The target is a Roadblock/LAMTOR2 domain-containing protein from Archaeoglobi.

Target sequence, possibly a single domain: MKAEKIARSLDSGKVIVFGKDSSILGIDEELADELRSFIESIINEEEFKGYAIINGESLVFRKRKGEILIAFVDGDRIMGSLKKLGEL

Starting nanobody, numbered sequentially along the chain: EVQLQASGGGFVQPGGSLRLSCAASGYTKKTDTVGWFRQAPGKEREFVSAILQKRSQITYYADSVKGRFTISRDNSKNTVYLQMNSLRAEDTATYYCAPLKPPDSGNSGKDPDYWGQGTQVTVSS

Backbone model:
């Protein structure tokens, strides 16, 4: 449910939510766990936004209050997607 | 234990560019994962960018540096670069590079024994 709402907001077919309620849309579970674990291990701040590039694909991510959101977006939409992600 | 040495800092005006280098030294094994962090006086160290080189390459960036910084790796030289463009006063900090352990081990980016000397970047008009 959360993943589908975020997918619609960001126009993304690949979304990961980790937190109190966890959900995955369109992504292999092993990759989702790998991305979450890395973000948790390197981001010390309680609130943080960033992006990543993997195999030519772009994703945006947010850590906030123990929740991690990850959404794959087209590369030309990273700036707008980070803004929308910060508002969710 | 891998020792990484950051270099390439300096004084630059706003809007300028610098390229930082992070190279292994000694007889340590190379690492597949390198991160850049920075710390300004009186502030906590913050994540800037990382490059993972395993089956595929993944590059990570803080949103504060989006569009301005690019991380890359030259495997022939076992060196990681951070290209910093459009520098701003708030980018002023000591920059550190460090090996990052596998995600499930947690705290390599927080371990003070890995940080070394760093390289100073000062952006001032």
């Amino acid at each position: 449910m959360k993943a589908e709402k975020i997918a619609r907001s960001l126009d993304s077919g690949k979304v990961i939510v980790f937190g109190k309620d966890s959900s995955i849309l369109g992504i292999d579970e092993e990759l989702a766990d790998e991305l979450r674990s890395f973000i948790e291990s390197i981001i010390n701040e309680e609130e943080f936004k960033g992006y990543a590039i993997i195999n030519g694909e772009s994703l945006v991510f947010r850590k906030r209050k123990g929740e991690i959101l990850i959404a794959f977006v087209d590369g030309d939409r990273i700036m707008g997607s980070l803004k929308k992600l910060g508002e969710l | 234990e891998v020792q990484l040495q950051a270099s390439g800092g300096g004084f630059v005006q706003p809007g300028g560019s610098l390229r930082l280098s992070c190279a292994a030294s000694g007889y340590t094994k190379k690492t597949d994962t390198v991160g850049w962090f920075r710390q300004a006086p009186g502030k906590e160290r913050e994540f800037v960018s990382a490059i993972l080189q395993k089956r595929s390459q993944i590059t990570y960036y803080a949103d504060s540096v989006k569009g301005r910084f690019t991380i890359s790796r030259d495997n022939s030289k076992n060196t990681v670069y951070l290209q910093m463009n459009s520098l701003r006063a708030e980018d002023t900090a000591t920059y550190y590079c460090a090996p990052l352990k596998p995600p499930d081990s947690g705290n390599s980016g927080k371990d003070p024994d890995y940080w070394g000397q760093g390289t100073q970047v000062t952006v001032s008009s």

All structures and outcomes here are computed predictions, and none has been confirmed by experiment.

## Mutant 1: K110S

Lys110, in the binder's CDR3, has no consistent contact with the target. With serine there, the modelled interaction is essentially unchanged, and the starting design remains the reference. Ser110 makes no contact either, although binder Glu46 no longer lies near the like-charged target Glu45.

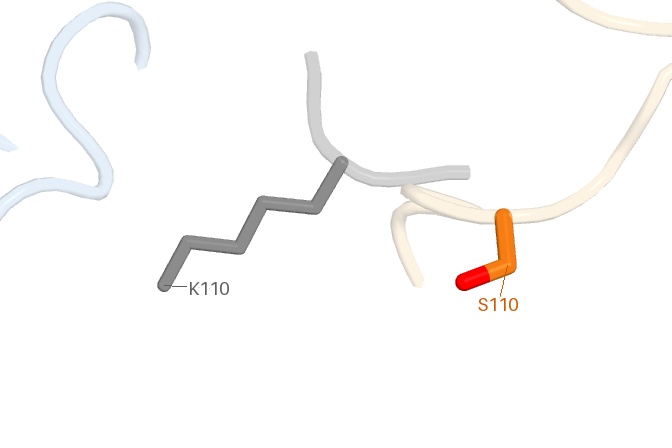
K110S, with the old side chain in gray, the new one in orange and no target residue (blue in other close-ups) near enough to draw. In every panel, a dashed line is a polar contact in that particular model; a bond that most other predictions lack is treated as absent in the text.

## Mutant 2: T33D, A50R, R55E, P103L

Binder Thr33 (CDR1) and Ala50 (CDR2) rest against target Phe38, Arg55 (CDR2) grazes target Glu34, and Pro103 (CDR3) sits on target Ser37. The modelled interaction gets much weaker, and the mutations are dropped. No reliable pose emerges. Placing charges beside the nonpolar Phe38 may be costly, but no mutation is isolated.

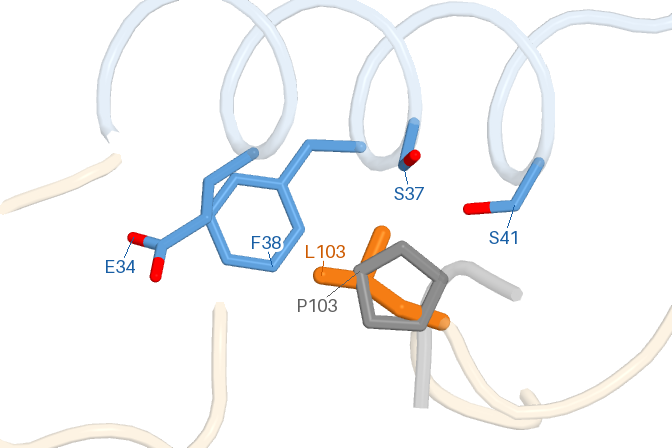
P103L with target Glu34, Ser37, Phe38 and Ser41.

## Mutant 3: T33M, L100M, P103Y, G106Q

Binder Thr33 touches target Phe38. In CDR3, Leu100 covers target Phe38 and Ile42, Pro103 meets target Ser37, and Gly106 has no regular partner. Predicted strength stays about level, so the reference stands. Met33 keeps Phe38, Met100 keeps only Ile42, and Tyr103 hydrogen-bonds to target Asn44. Gains and losses may cancel.

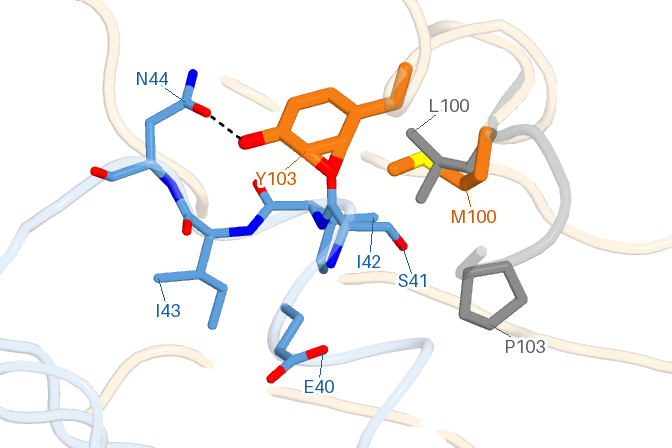
P103Y and L100M with target residues Glu40 to Asn44.

## Mutant 4: S56A

Ser56 in CDR2 brushes target Ile54 and Asn55. Alanine makes the modelled interaction stronger, and this mutant becomes the reference. Ala56 makes the same light contacts, so these do not explain the gain. A methyl group may suit the neighborhood of Ile54 better than a hydroxyl.

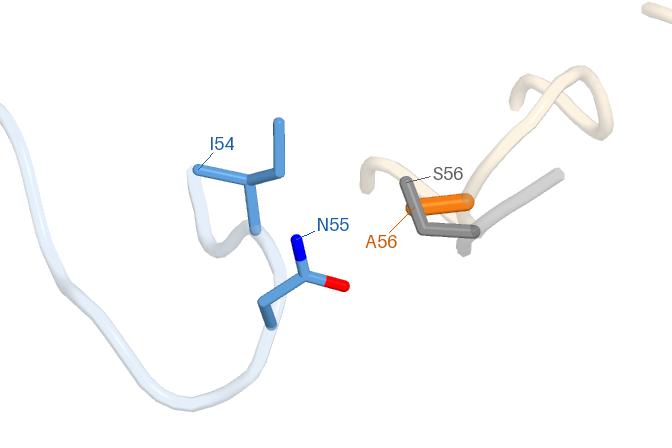
S56A with target Ile54 and Asn55.

## Mutant 5: T33Y, A50Y, T59I

Binder Ala50 lies against target Phe38, which Thr33 now only grazes, and Thr59 (CDR2) shares a backbone hydrogen bond with target Ile53. A far weaker modelled interaction leaves the reference in place. The binder cannot be placed confidently. Two tyrosines could crowd Phe38, though T59I may also contribute.

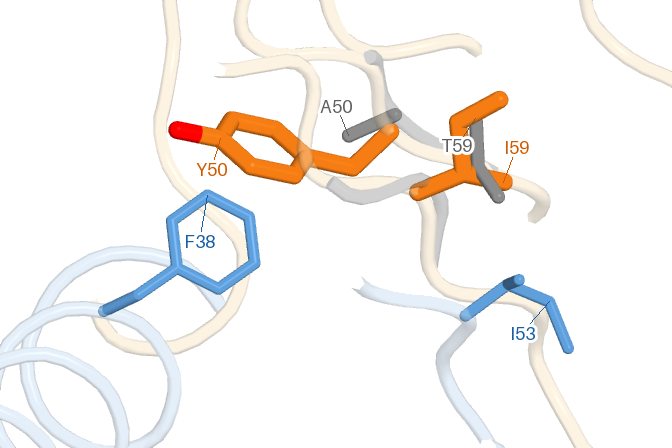
T59I and A50Y laid onto the reference pose, with target Phe38 and Ile53.

## Mutant 6: L52I

In the reference, Leu52 of CDR2 has no persistent target contact. The modelled interaction weakens with isoleucine, so leucine stays. Ile52 reaches target Phe38 while binder Ala50 loses it. Binder Arg55 gains a salt bridge to target Glu34, and binder Tyr60 meets target Ile42. The beta-branched side chain may disturb the fit around Phe38 by more than these contacts repay.

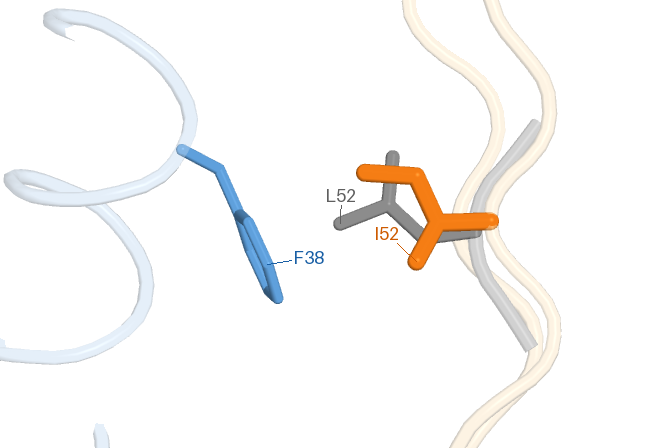
L52I with target Phe38.

## Mutant 7: K54N

Lys54 in CDR2 makes glancing contact with target Glu34. Asparagine weakens the modelled interaction sharply and is not kept. Asn54 has no stable partner. Losing a positive charge near Glu34 may matter, although so faint a contact hardly explains the size of the drop.

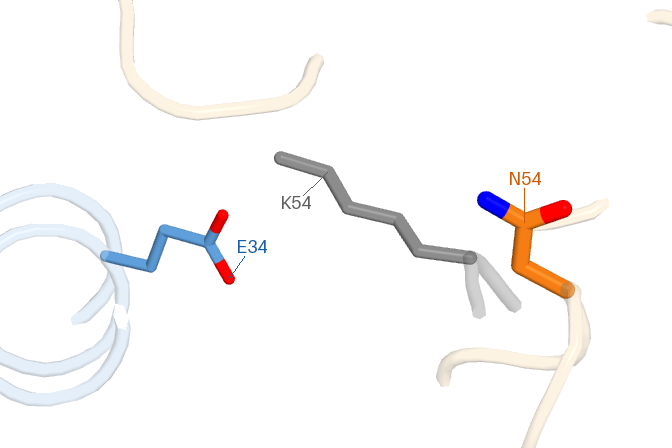
K54N with target Glu34.

## Mutant 8: A50F

The methyl group of binder Ala50 sits against target Phe38. With phenylalanine, the modelled interaction is much weaker, and the reference holds. No dependable pose is found. The likely cause is lack of room, which also fits the mutants carrying arginine or tyrosine here.

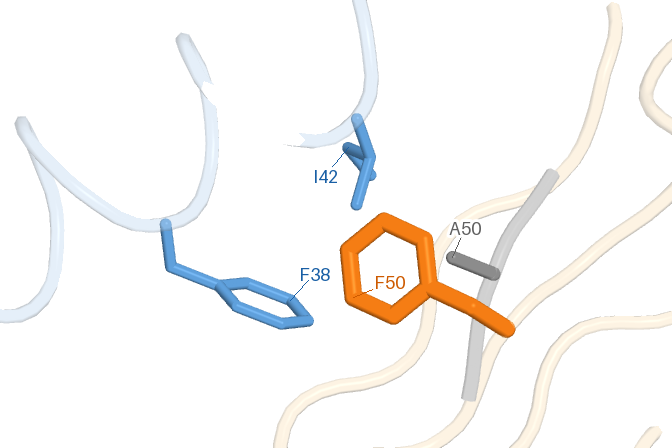
A50F with target Phe38 and Ile42.

## Mutant 9: Q53G, K101Y, D104G

Gln53 (CDR2) and Asp104 (CDR3) have no lasting target contacts, while Lys101 (CDR3) skims target Ile42. Together the mutations greatly weaken the modelled interaction and are discarded. None of the new residues engages the target, and the contacts explain little. Two added glycines might loosen the loops.

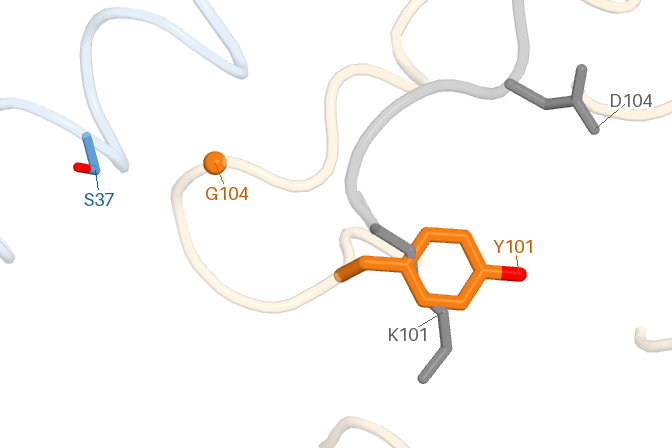
K101Y and D104G with target Ser37.

## Mutant 10: L52Q

Binder Leu52, still without a regular partner, becomes glutamine. The modelled interaction is about as strong as before, and the reference is unchanged. Gln52 lies against target Glu34 and hydrogen-bonds to it, perhaps only repaying the cost of taking both groups out of water.

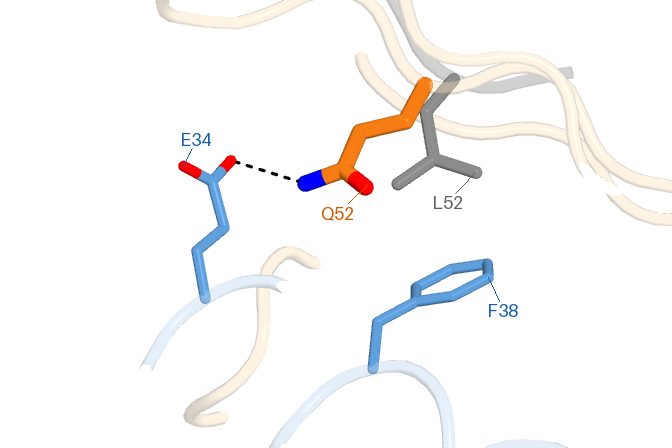
L52Q with target Glu34 and Phe38.

## Mutant 11: L52I, K54T, L100N, K101S

Binder Leu100 covers target Phe38 and Ile42. Lys54 and Lys101 lightly touch target Glu34 and Ile42 respectively, and Leu52 has no settled contact. The modelled interaction comes out far weaker, and nothing is carried forward. The pose shifts: Ile52 meets Phe38, Ser101 hydrogen-bonds to target Ser41 and touches Ile42, and Thr54 and Asn100 are disengaged. Losing the hydrophobic leucine plausibly hurts, but L52I is already unfavorable alone.

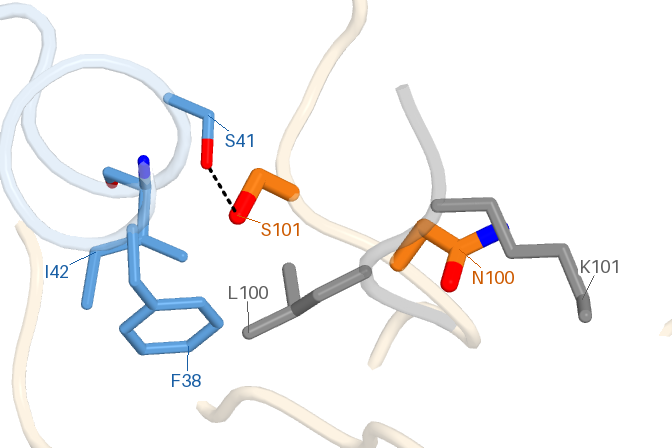
L100N and K101S with target Phe38, Ser41 and Ile42.

## Mutant 12: T33N, A56V, L100Y, K101R

Binder Leu100 rests on target Phe38 and Ile42. The other contacts are faint: Thr33 with Phe38, Lys101 with Ile42, and Ala56 with target Ile54 and Asn55. This set gives a weaker modelled interaction and is left behind. Val56 fits more closely against Ile54 and Asn55, Asn33 loses contact, and Arg101 grazes target Ser41. Tyr100 retains only Phe38, while binder Phe37 picks up Ile42. Tyrosine may fit this patch less well than leucine, though the effects cannot be separated.

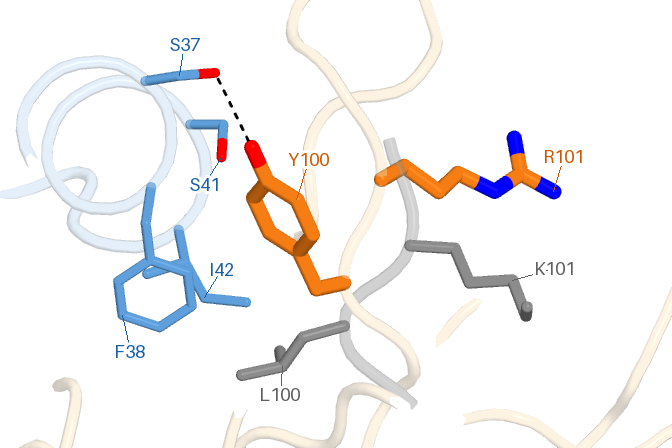
L100Y and K101R with target Ser37, Phe38, Ser41 and Ile42.

## Mutant 13: L52K, K54G, P103K, K110S

Of these four binder residues, only Lys54 touches the target in the reference, lightly, at Glu34. The modelled interaction gets stronger, and all four mutations join S56A in the new reference. Lys52 forms a salt bridge with Glu34, while the other three have no consistent contacts. That bridge is the likeliest cause and could explain why Lys54 is now dispensable, but L52K is not tested alone.

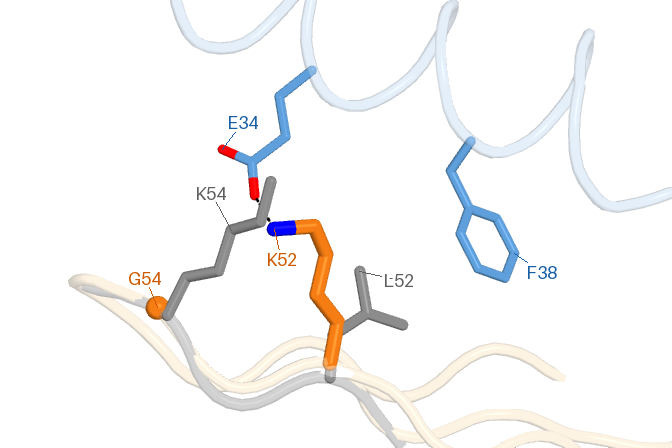
L52K and K54G with target Glu34 and Phe38.

## Mutant 14: I58L, S105T, G106V

Ile58 in CDR2 presses against target Ile54. In CDR3, Ser105 brushes target Ser41 and Ile42, and Gly106 brushes target Ser41 and Asn44. Predicted strength falls steeply, so the reference is retained. There is no trustworthy pose to inspect. Either the altered shape at 58 or the added bulk in CDR3 could be responsible.

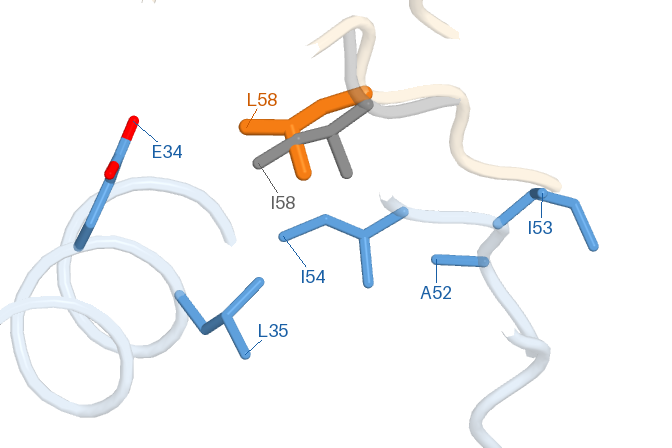
I58L with target Glu34, Leu35, Ala52, Ile53 and Ile54.

## Mutant 15: Q53E

Binder Gln53 has no regular partner on the target. Glutamate makes no appreciable difference to the modelled interaction, and the reference stays. Glu53 also makes no contact, which probably explains why the charge is tolerated.

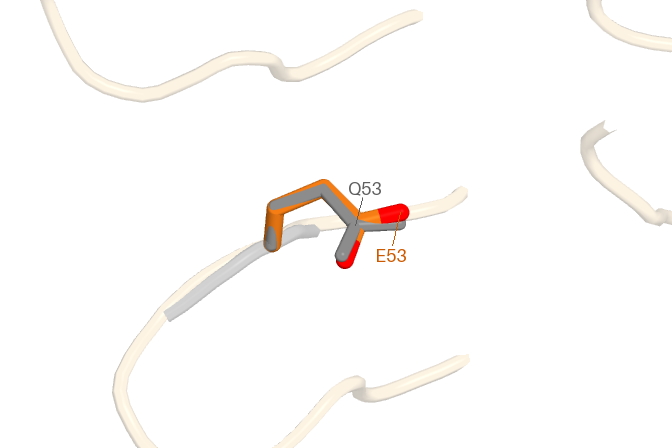
Q53E, with no target residue near enough to draw.

## Mutant 16: I58P

Binder Ile58 leans on target Ile54, next to the backbone bond made by binder Thr59. The modelled interaction becomes much weaker, and isoleucine is kept. Pro58 still touches Ile54, but binder Ala50 loses target Phe38, Lys52 loses its bridge to target Glu34, and Ala56 trades target Ile54 for Asn55. Proline's constrained backbone probably distorts this stretch of CDR2.

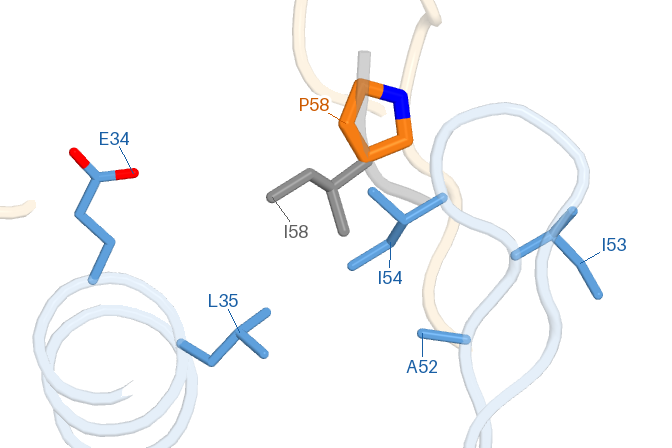
I58P with target Glu34, Leu35, Ala52, Ile53 and Ile54.

## Mutant 17: Q53E, P102V, S105G

Binder Gln53 has no steady partner. In CDR3, Pro102 just reaches target Ser37 and Ser41, and Ser105 skims target Ser41 and Ile42. The combination strengthens the modelled interaction and becomes the reference. Val102 nestles against target Ser37, Phe38 and Ile42, with a backbone hydrogen bond to Ser41. Gly105 grazes Ser41, Glu53 stays unengaged, and binder Ile58 gains contact with target Glu34. Since Q53E alone is neutral, the CDR3 pair probably accounts for the gain, plausibly through valine's hydrophobic packing.

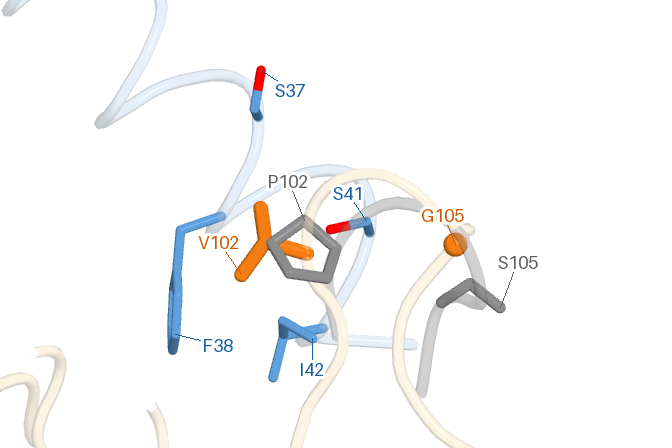
P102V and S105G with target Ser37, Phe38, Ser41 and Ile42.

## The resulting design

Mutant 17 is the best overall, with a confidently predicted interface and a far stronger modelled interaction than the start. It carries L52K, Q53E, K54G, S56A, P102V, P103K, S105G and K110S.

Final sequence: EVQLQASGGGFVQPGGSLRLSCAASGYTKKTDTVGWFRQAPGKEREFVSAIKEGRAQITYYADSVKGRFTISRDNSKNTVYLQMNSLRAEDTATYYCAPLKVKDGGNSGSDPDYWGQGTQVTVSS

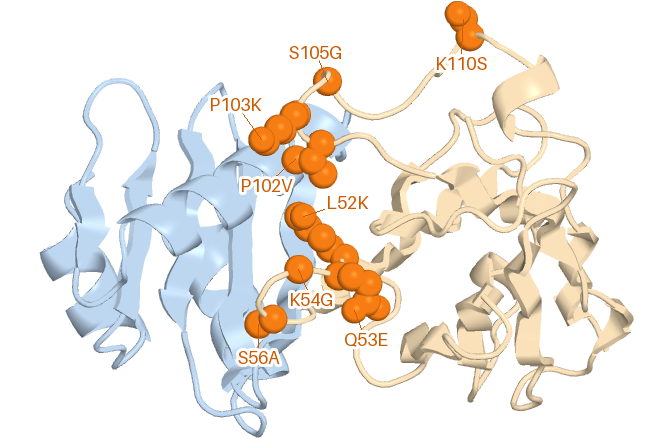
The final complex, with the target in pale blue, the binder in pale orange and side chains that differ from the start as orange spheres.

## What the predictions favor

The predictions favor nonpolar cover for Phe38 and Ile42 on the target helix: a small Ala50, aliphatic Leu100 and Val102, and the framework aromatics Phe47 and Tyr60. They also favor positive charge near the target's acidic residues, with binder Lys52 bridging to Glu34 and binder Arg55 to Glu30.

Along the target strand, binder Thr59, Tyr61 and Asp63 make backbone hydrogen bonds to Ile53, Tyr51 and Lys49 respectively, and Asp63 adds a salt bridge to Lys49. The framework positions are never mutated, so their preferences are untested. Beside target Ile54, the favored binder residues are the nonpolar Ala56 and Ile58.

The predictions argue against bulk at binder position 50, isoleucine at 52, proline at 58, and removing Lys54 without another positive charge near target Glu34. Asparagine or tyrosine at 100 also looks unfavorable, though only on the evidence of combined mutations.